The binder covered a mixed surface on its target, a bacterial cupin: strands carrying several acidic side chains and some nonpolar ones, bordered by loops and short helical stretches. It was a 79-residue minibinder that met this surface with its third and fourth helices and its C-terminus.

Target sequence: MNIAVYEFAGEGMQRVFENEKWTVGIKNWKPANDVTGIDCLERHNKTDELFVLVEGACTLVYANEEKNGLVFGAVHMQPNKVYNIPAALWHNTITRKGTKMILIEDSNTSMNNSDILELKEEQIAELRSLA

Starting binder sequence: GTEALIPYMTPEERALHRELVAAADDAKARGDEPAEDDAVRRINRLYRKVYVAHQEDLSKLPGGPELHAEAERLWAYFH

Predicted starting complex, target first:
């Protein structure tokens, strides 16, 4: 048996390893994660997701649902730290060109247990201000 | 876009799809990359919505490889 090595140099996200328990992705910059392209949030209703910044810059944006609408927050990532997006938290990543990240999540994460929230123009402007 | 998802769209969804495709084409012709990118994102959100709403029916179809590839593309696009 040999040690397997996985890599992805393309644009966007690719699952590079998966077993029955966890999935590992390499997430590079893509237009939808650029500050000019961000327009939605995502949540995974049953599973956590971990992010590690390898290179570049990423703002982890998130939102909590409250009576008067969404309340946005942000975390400016540092390299070599592990950030946990807990289950059901609305989130996205705002990145700059050249950004490379590793993500890890439960293999039971799929489109069937995940939601996309389209944002209104005012909400998009607010997210951009937090980047 | 994938033709495999079009049969599962409602008339309203097909109208929206045509409108967004036309918007993407017009933006491309004008060289307006932000507008083109926005139209493409909206098209992909529509595809995702249709896929998720019909996943049980789609799982029974013999179009396996193309549908699996589209599901993986959409997952990666939004993930």
């Amino acid at each position: 048996m040999n040690i397997a090595v996985y890599e992805f140099a393309g644009e966007g996200m690719q699952r590079v390893f998966e077993n029955e328990k966890w999935t590992v992705g390499i997430k590079n910059w893509k237009p939808a994660n650029d500050v000019t392209g961000i327009d939605c949030l995502e949540r995974h209703n049953k599973t956590d997701e971990l992010f590690v910044l390898v290179e570049g810059a990423c703002t982890l944006v998130y939102a909590n649902e409250e009576k008067n609408g969404l309340v946005f927050g942000a975390v400016h990532m540092q390299p070599n730290k592990v950030y946990n997006i807990p289950a059901a938290l609305w989130h996205n990543t705002i990145t700059r060109k050249g950004t490379k990240m590793i993500l890890i999540e439960d293999s039971n994460t799929s489109m069937n247990n995940s939601d996309i929230l389209e944002l209104k123009e005012e909400q998009i402007a607010e997210l951009r201000s937090l980047a | 876009g994938t033709e495999a998802l079009i049969p599962y769209m409602t008339p309203e969804e097909r109208a929206l799809h045509r409108e967004l495709v036309a918007a993407a084409d017009d933006a491309k012709a004008r060289g307006d990359e932000p507008a083109e990118d926005d139209a493409v994102r909206r098209i992909n959100r529509l595809y995702r919505k249709v896929y998720v709403a019909h996943q049980e029916d789609l799982s029974k179809l013999p179009g396996g490889p193309e549908l699996h590839a589209e599901a993986e593309r959409l997952w990666a696009y939004f993930h």

All structures and changes in binding described here were computed, and none was checked by experiment. Each trial made one substitution in the current lead, meaning the best binder up to that point.

## Trial 1: Arg41→Glu

Binder Arg41, in helix 3, lay against target Ala32 and Gly37, hydrogen-bonded to the Gly37 backbone and formed a salt bridge with Asp39. Glutamate made a poorer predicted binder, so the starting design stayed. The variant could not be placed reliably on the target, plausibly because an attraction to Asp39 had become a repulsion.

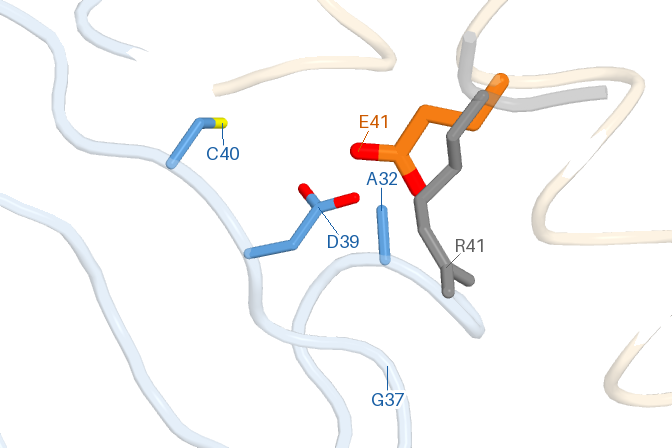
Arg41→Glu overlaid on the earlier pose, with the old side chain gray, the new one orange and target Ala32, Gly37, Asp39 and Cys40 blue. Only one of the repeated predictions is pictured each time, with dashes for its possible hydrogen bonds; the text follows the consensus of the predictions, so the two can differ.

## Trial 2: Ala76→Met

In helix 4, binder Ala76 made a backbone hydrogen bond to target Lys30. The methionine variant was a better predicted binder and became the current lead. Met76 rested against target Arg15, which lost its salt bridge to binder Glu72, while binder Arg45 and His68 gained packing. Covering Arg15 with a longer side chain may have helped, although the wider rearrangement could also have contributed.

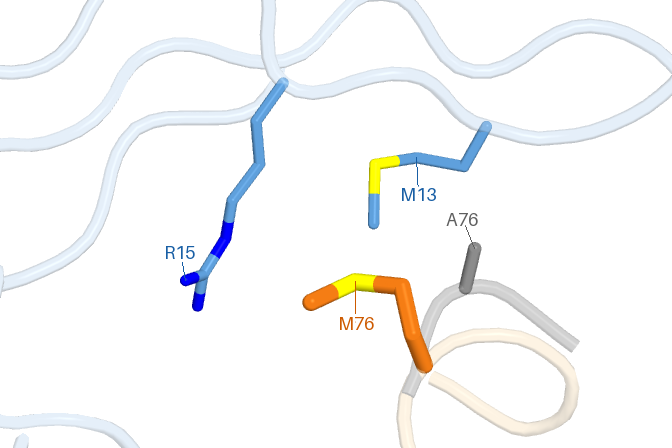
Ala76→Met beside target Met13 and Arg15.

## Trial 3: Ala71→Phe

Binder Ala71, also in helix 4, sat against Met111 in a target loop. With phenylalanine, the design was a far poorer predicted binder. The ring still touched Met111, but binder His68 lost that contact and binder Tyr77 lost its backbone hydrogen bond to target Lys30. The extra bulk probably disturbed how the helix was seated.

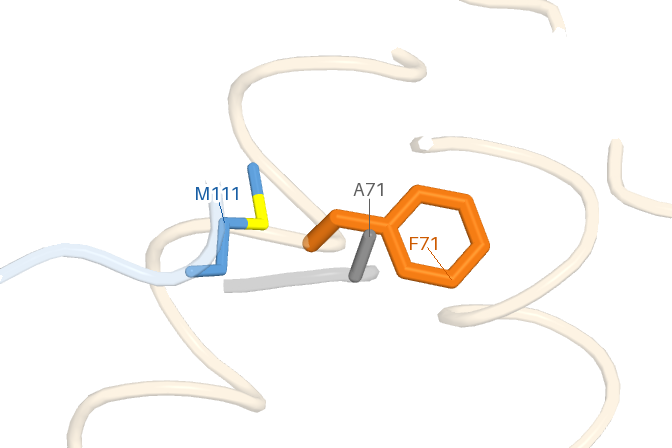
Ala71→Phe beside target Met111.

## Trial 4: Arg42→Lys

From helix 3, binder Arg42 only grazed target Asp39 and Glu118. Lysine gave a poorer predicted binder despite keeping the charge. It stayed marginally in touch with Asp39 but no longer reached Glu118, so arginine's longer reach may have mattered, though such faint contacts offered little explanation.

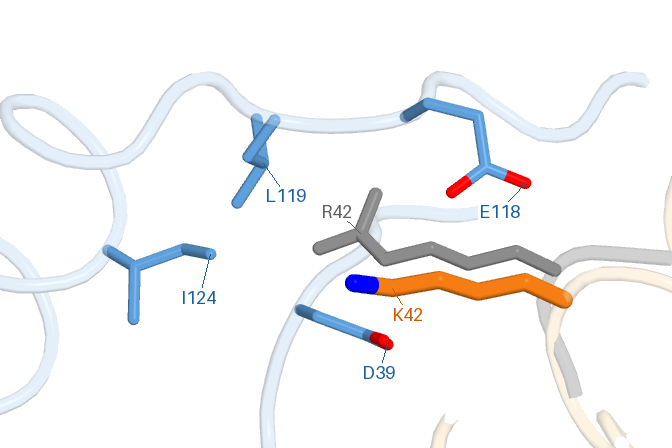
Arg42→Lys with target Asp39, Glu118, Leu119 and Ile124.

## Trial 5: Val52→Trp

Binder Val52 contacted target Met111 from helix 3. The tryptophan version was a much poorer predicted binder. No dependable bound arrangement emerged, and a reasonable guess was that the large indole did not fit the space beside Met111.

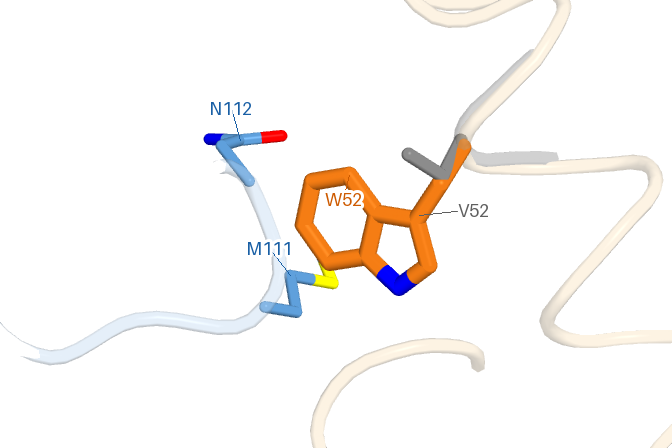
Val52→Trp superimposed on the earlier pose, with target Met111 and Asn112.

## Trial 6: Ala71→Gly

This substitution removed the methyl group of binder Ala71, which lay against target Met111. The result was a far poorer predicted binder, with no trustworthy placement on the target. Glycine offers no side-chain packing and tends to destabilize helices. Taken with the phenylalanine result, this suggested that the position needed a small, helix-friendly side chain.

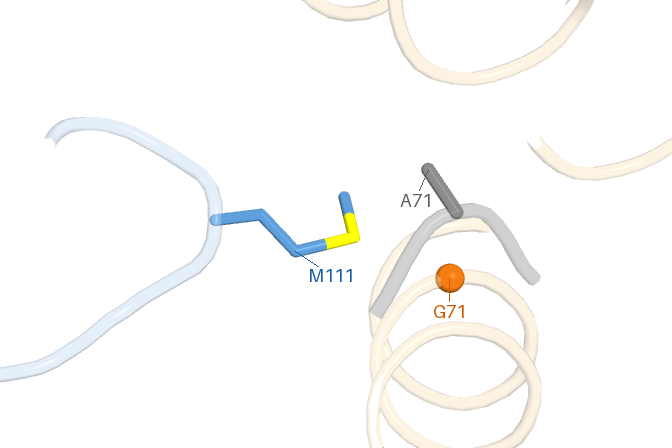
Ala71→Gly next to target Met111.

## Trial 7: Arg45→Phe

Binder Arg45, in helix 3, formed salt bridges with target Asp39 and Glu118 and lay across Cys40, Ile116 and Glu118. Phenylalanine produced a much poorer predicted binder whose position on the target was uncertain. A rigid, neutral ring presumably could not replace a flexible side chain that supplied both packing and positive charge.

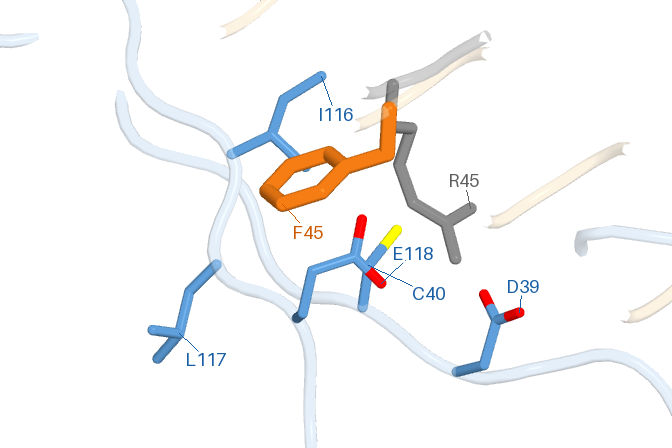
Arg45→Phe overlaid on the earlier pose, with target Asp39, Cys40, Ile116 and Glu118.

## Trial 8: Arg48→Trp

One turn along helix 3, binder Arg48 hydrogen-bonded to the backbone of target Met111 and Ser114 and touched Ile116. The tryptophan variant came out as a poorer predicted binder. Its ring contacted target Met111, Asp115 and Ile116 without those hydrogen bonds, and binder Arg42 gained a salt bridge to target Asp39. The bulky ring may have fitted awkwardly against the loop, but the contacts did not settle the cause.

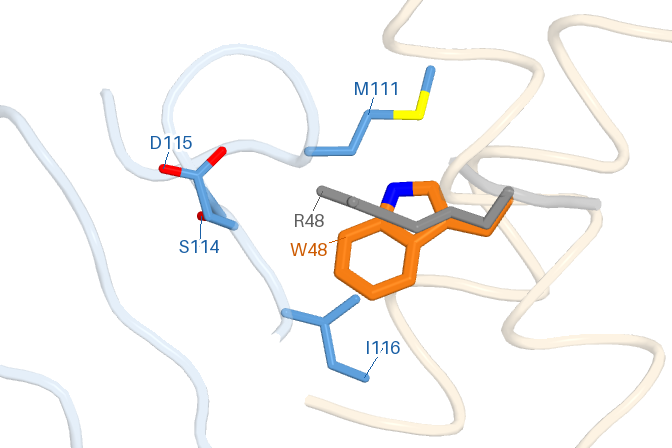
Arg48→Trp with target Met111, Ser114, Asp115 and Ile116.

## Trial 9: Asp38→Arg

Binder Asp38, in helix 3, sat close to the similarly charged target Asp39. Reversing its charge yielded a better predicted binder, which took over as the current lead. Arg38 leaned on Asp39 and formed salt bridges with it and with target Glu121. The likely benefit was the replacement of a repulsion with an attraction at an acidic patch.

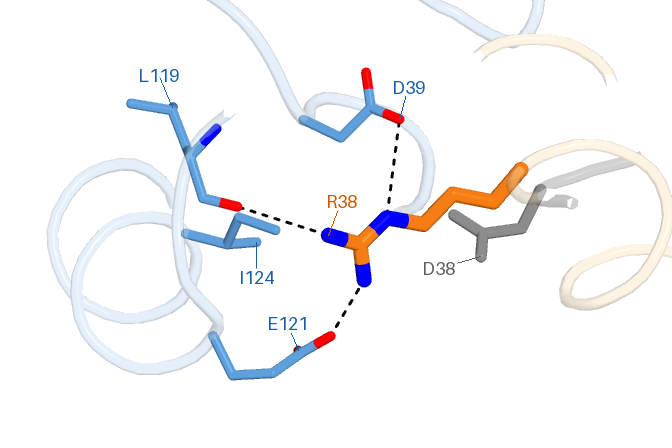
Asp38→Arg with target Asp39, Leu119, Glu121 and Ile124.

## Trial 10: Arg45→Met

Binder Arg45 still paired with target Asp39 and Glu118 while covering Cys40 and Ile116. Methionine made the design a poorer predicted binder. It preserved the packing against Cys40, Ile116 and Glu118 but could not form the salt bridges. As with phenylalanine, the implication was that nonpolar contact alone could not make up for the charge.

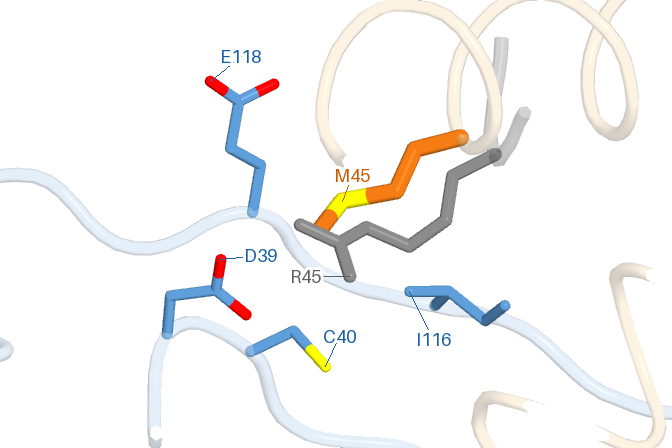
Arg45→Met with target Asp39, Cys40, Ile116 and Glu118.

## Trial 11: Gln55→Tyr

In the current lead, Gln55 of helix 3 made only glancing contact with target Met111 and Asn112. A poorer predicted binder resulted from placing tyrosine there. The ring merely brushed Asn112, while target Met111 lost contact with binder Glu72 and gained it with binder Arg48. These small shifts did not clearly explain the outcome.

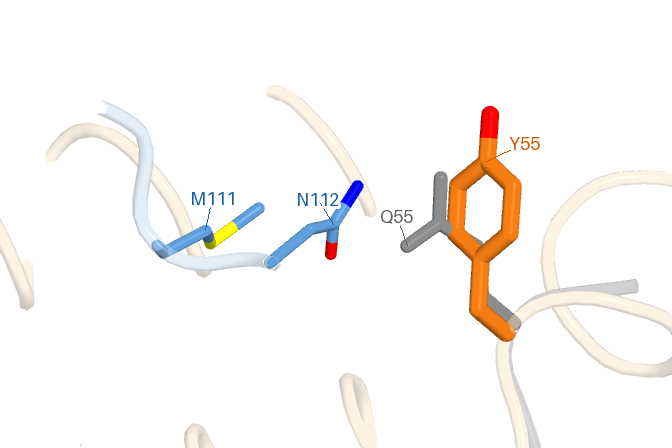
Gln55→Tyr near target Met111 and Asn112.

## Trial 12: Arg48→Val

Binder Arg48 had retained its hydrogen bonds to the backbone of target Met111 and Ser114, along with its Ile116 contact. Valine gave a better predicted binder and was carried forward. It scarcely reached Met111, and binder Trp75 lost a hydrogen bond to target Glu42, so the contacts did not account for the gain. Perhaps a compact residue accommodated the target loop more easily than arginine or tryptophan.

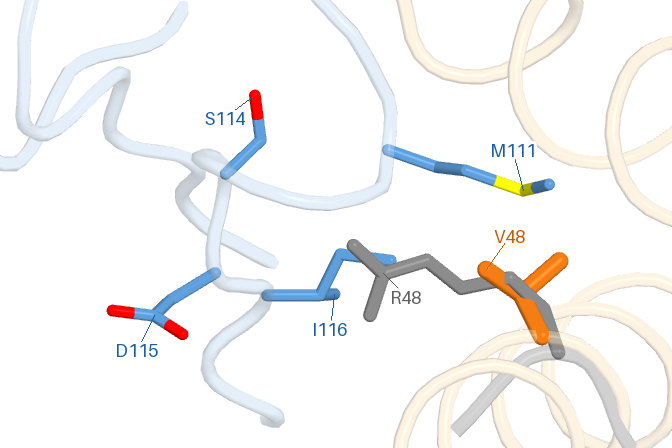
Arg48→Val with target Met111, Ser114, Asp115 and Ile116.

## Trial 13: Phe78→Gly

At the end of helix 4, binder Phe78 rested on target Ile116. The glycine variant was about equal as a predicted binder, and the current lead stayed. Gly78 had only a faint contact with target Lys30, which suggested that the ring's packing on Ile116 had contributed little.

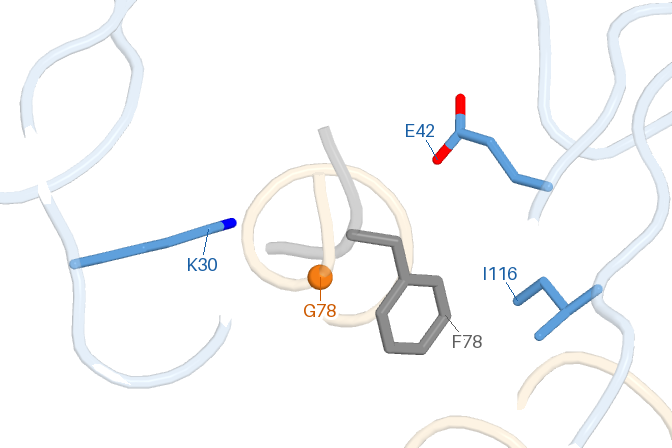
Phe78→Gly with target Lys30, Glu42 and Ile116.

## Trial 14: Phe78→Leu

Leucine was next to replace binder Phe78 and its contact with target Ile116. Predicted binding was again essentially unchanged, so phenylalanine remained. Leu78 lightly touched target Lys30, Glu42 and Ile116, and binder Arg42 lost a salt bridge to target Glu118. The position appeared tolerant of quite different side-chain sizes.

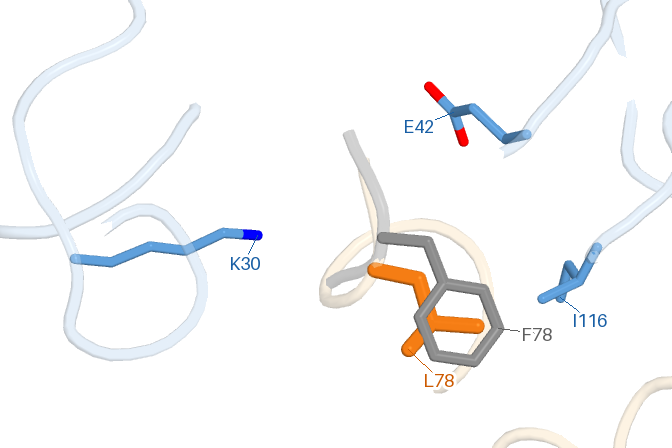
Phe78→Leu with target Lys30, Glu42 and Ile116.

## Trial 15: His79→Ser

The current lead's C-terminal His79 touched target Met13 and hydrogen-bonded through its backbone to Lys30. Serine made neither a better nor a poorer predicted binder and was not adopted. The backbone bond survived while the Met13 contact disappeared, implying that the imidazole had added little in this design.

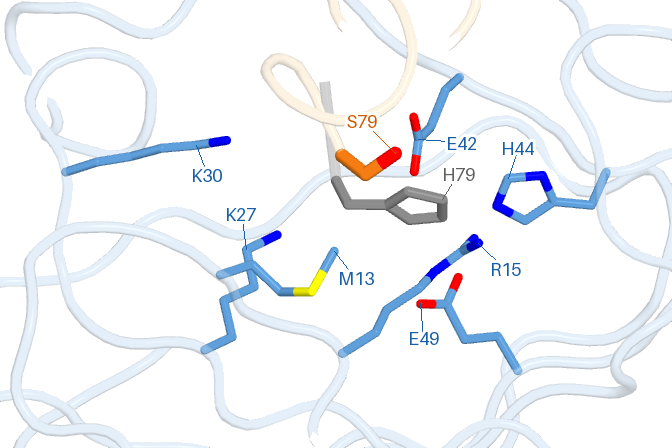
His79→Ser with target Met13, Lys27, Lys30, Glu42, His44 and Glu49.

## Trial 16: His79→Arg

Binder His79, with its contact to target Met13 and backbone bond to Lys30, was then exchanged for arginine. This was a better predicted binder and became the current lead. Arg79 kept those contacts and formed salt bridges with target Glu42, Glu49 and Glu105. It also packed against and hydrogen-bonded to target His44, and its backbone bonded to Lys27. Reaching the acidic cluster with a positive charge apparently outweighed the nearby like charge of target Arg15.

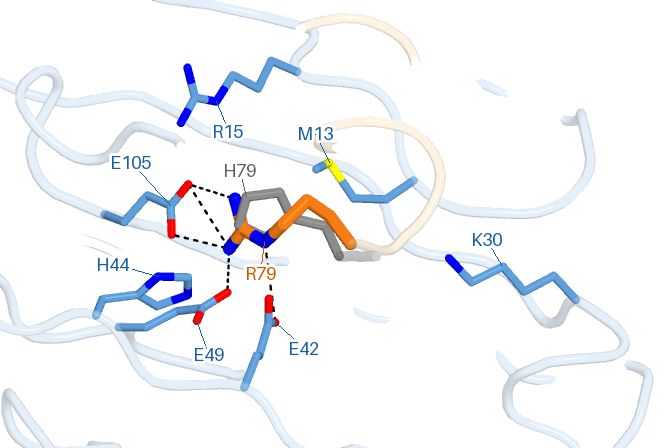
His79→Arg with target Met13, Arg15, Glu42, His44, Glu49 and Glu105.

## Trial 17: Val52→Phe

Binder Val52 was among the residues surrounding target Met111. Phenylalanine there left a poorer predicted binder. The ring contacted Met111, as did binder Val48, and binder Gln55 gained a hydrogen bond to target Asn112. However, binder Tyr51, His68 and Ala71 all lost contact with Met111. As suspected for tryptophan, a large aromatic group seemed to crowd this pocket.

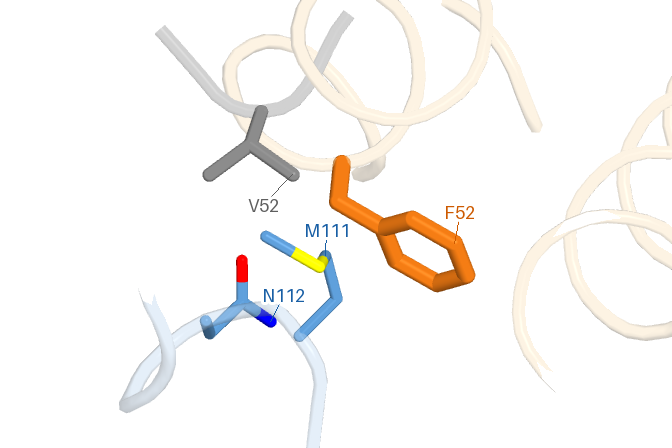
Val52→Phe beside target Met111 and Asn112.

## Trial 18: Arg79→Val

Binder Arg79 paired with target Glu42, Glu49 and Glu105 and also engaged Met13, His44, Lys27 and Lys30. The valine variant was a poorer predicted binder. Only the Met13 packing and the backbone bond to Lys27 remained, supporting the idea that arginine's advantage came from its length and charge.

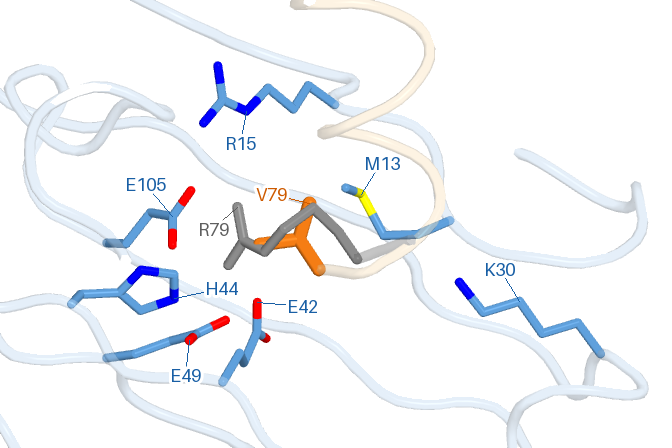
Arg79→Val with target Met13, Glu42, His44, Glu49 and Glu105.

## Trial 19: Ala69→Glu

Binder Ala69, in helix 4, had no consistent contact with the target. Glutamate gave a comparable predicted binder, and alanine was kept. Glu69 found no lasting partner either, which probably explained the neutral outcome, although binder Arg38 lost its salt bridge to target Glu121.

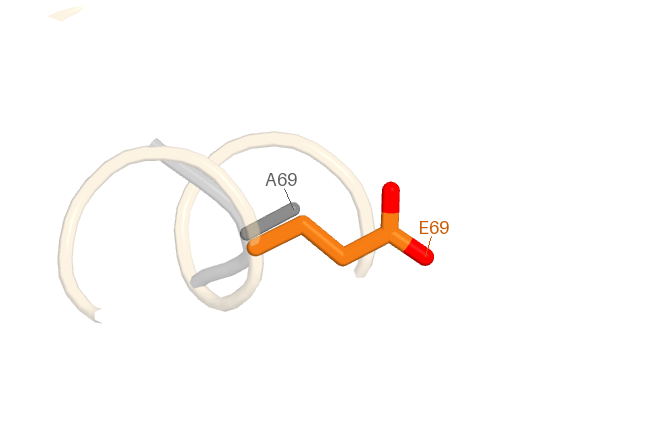
Ala69→Glu, with no target residue near enough to be drawn.

## What the predictions favored

The best design came from trial 16 and combined Asp38→Arg + Arg48→Val + Ala76→Met + His79→Arg. It was a far better predicted binder than the start, with a confidently modelled interface.

Final binder sequence: GTEALIPYMTPEERALHRELVAAADDAKARGDEPAEDRAVRRINRLYVKVYVAHQEDLSKLPGGPELHAEAERLWMYFR

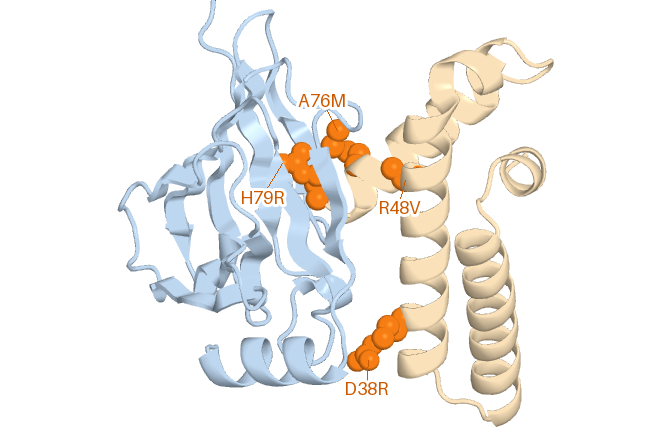
The final complex, with the target pale blue, the binder pale orange and the side chains that differ from the start as orange spheres.

The predictions favored long, positive side chains facing the target's acidic patches. Binder arginines at 38, 41, 42 and 45 lined the patch formed by target Asp39, Glu118 and Glu121, while binder Arg79 reached target Glu42, Glu49 and Glu105.

They also favored a close fit around target Met111, supplied by binder Tyr51, Val52, His68, Ala71, Glu72 and Trp75. Of these, only positions 52 and 71 were varied, and valine and alanine, respectively, remained the best choices. Elsewhere on the binder, compact valine was preferred at 48 and methionine at 76, against target Arg15, whereas 69 and 78 tolerated the substitutions tried.

On the binder, the predictions argued against acidic residues at 38 or 41, lysine at 42, neutral replacements for arginine at 45 or 79, glycine at 71, and aromatic bulk at 48, 52, 55 or 71.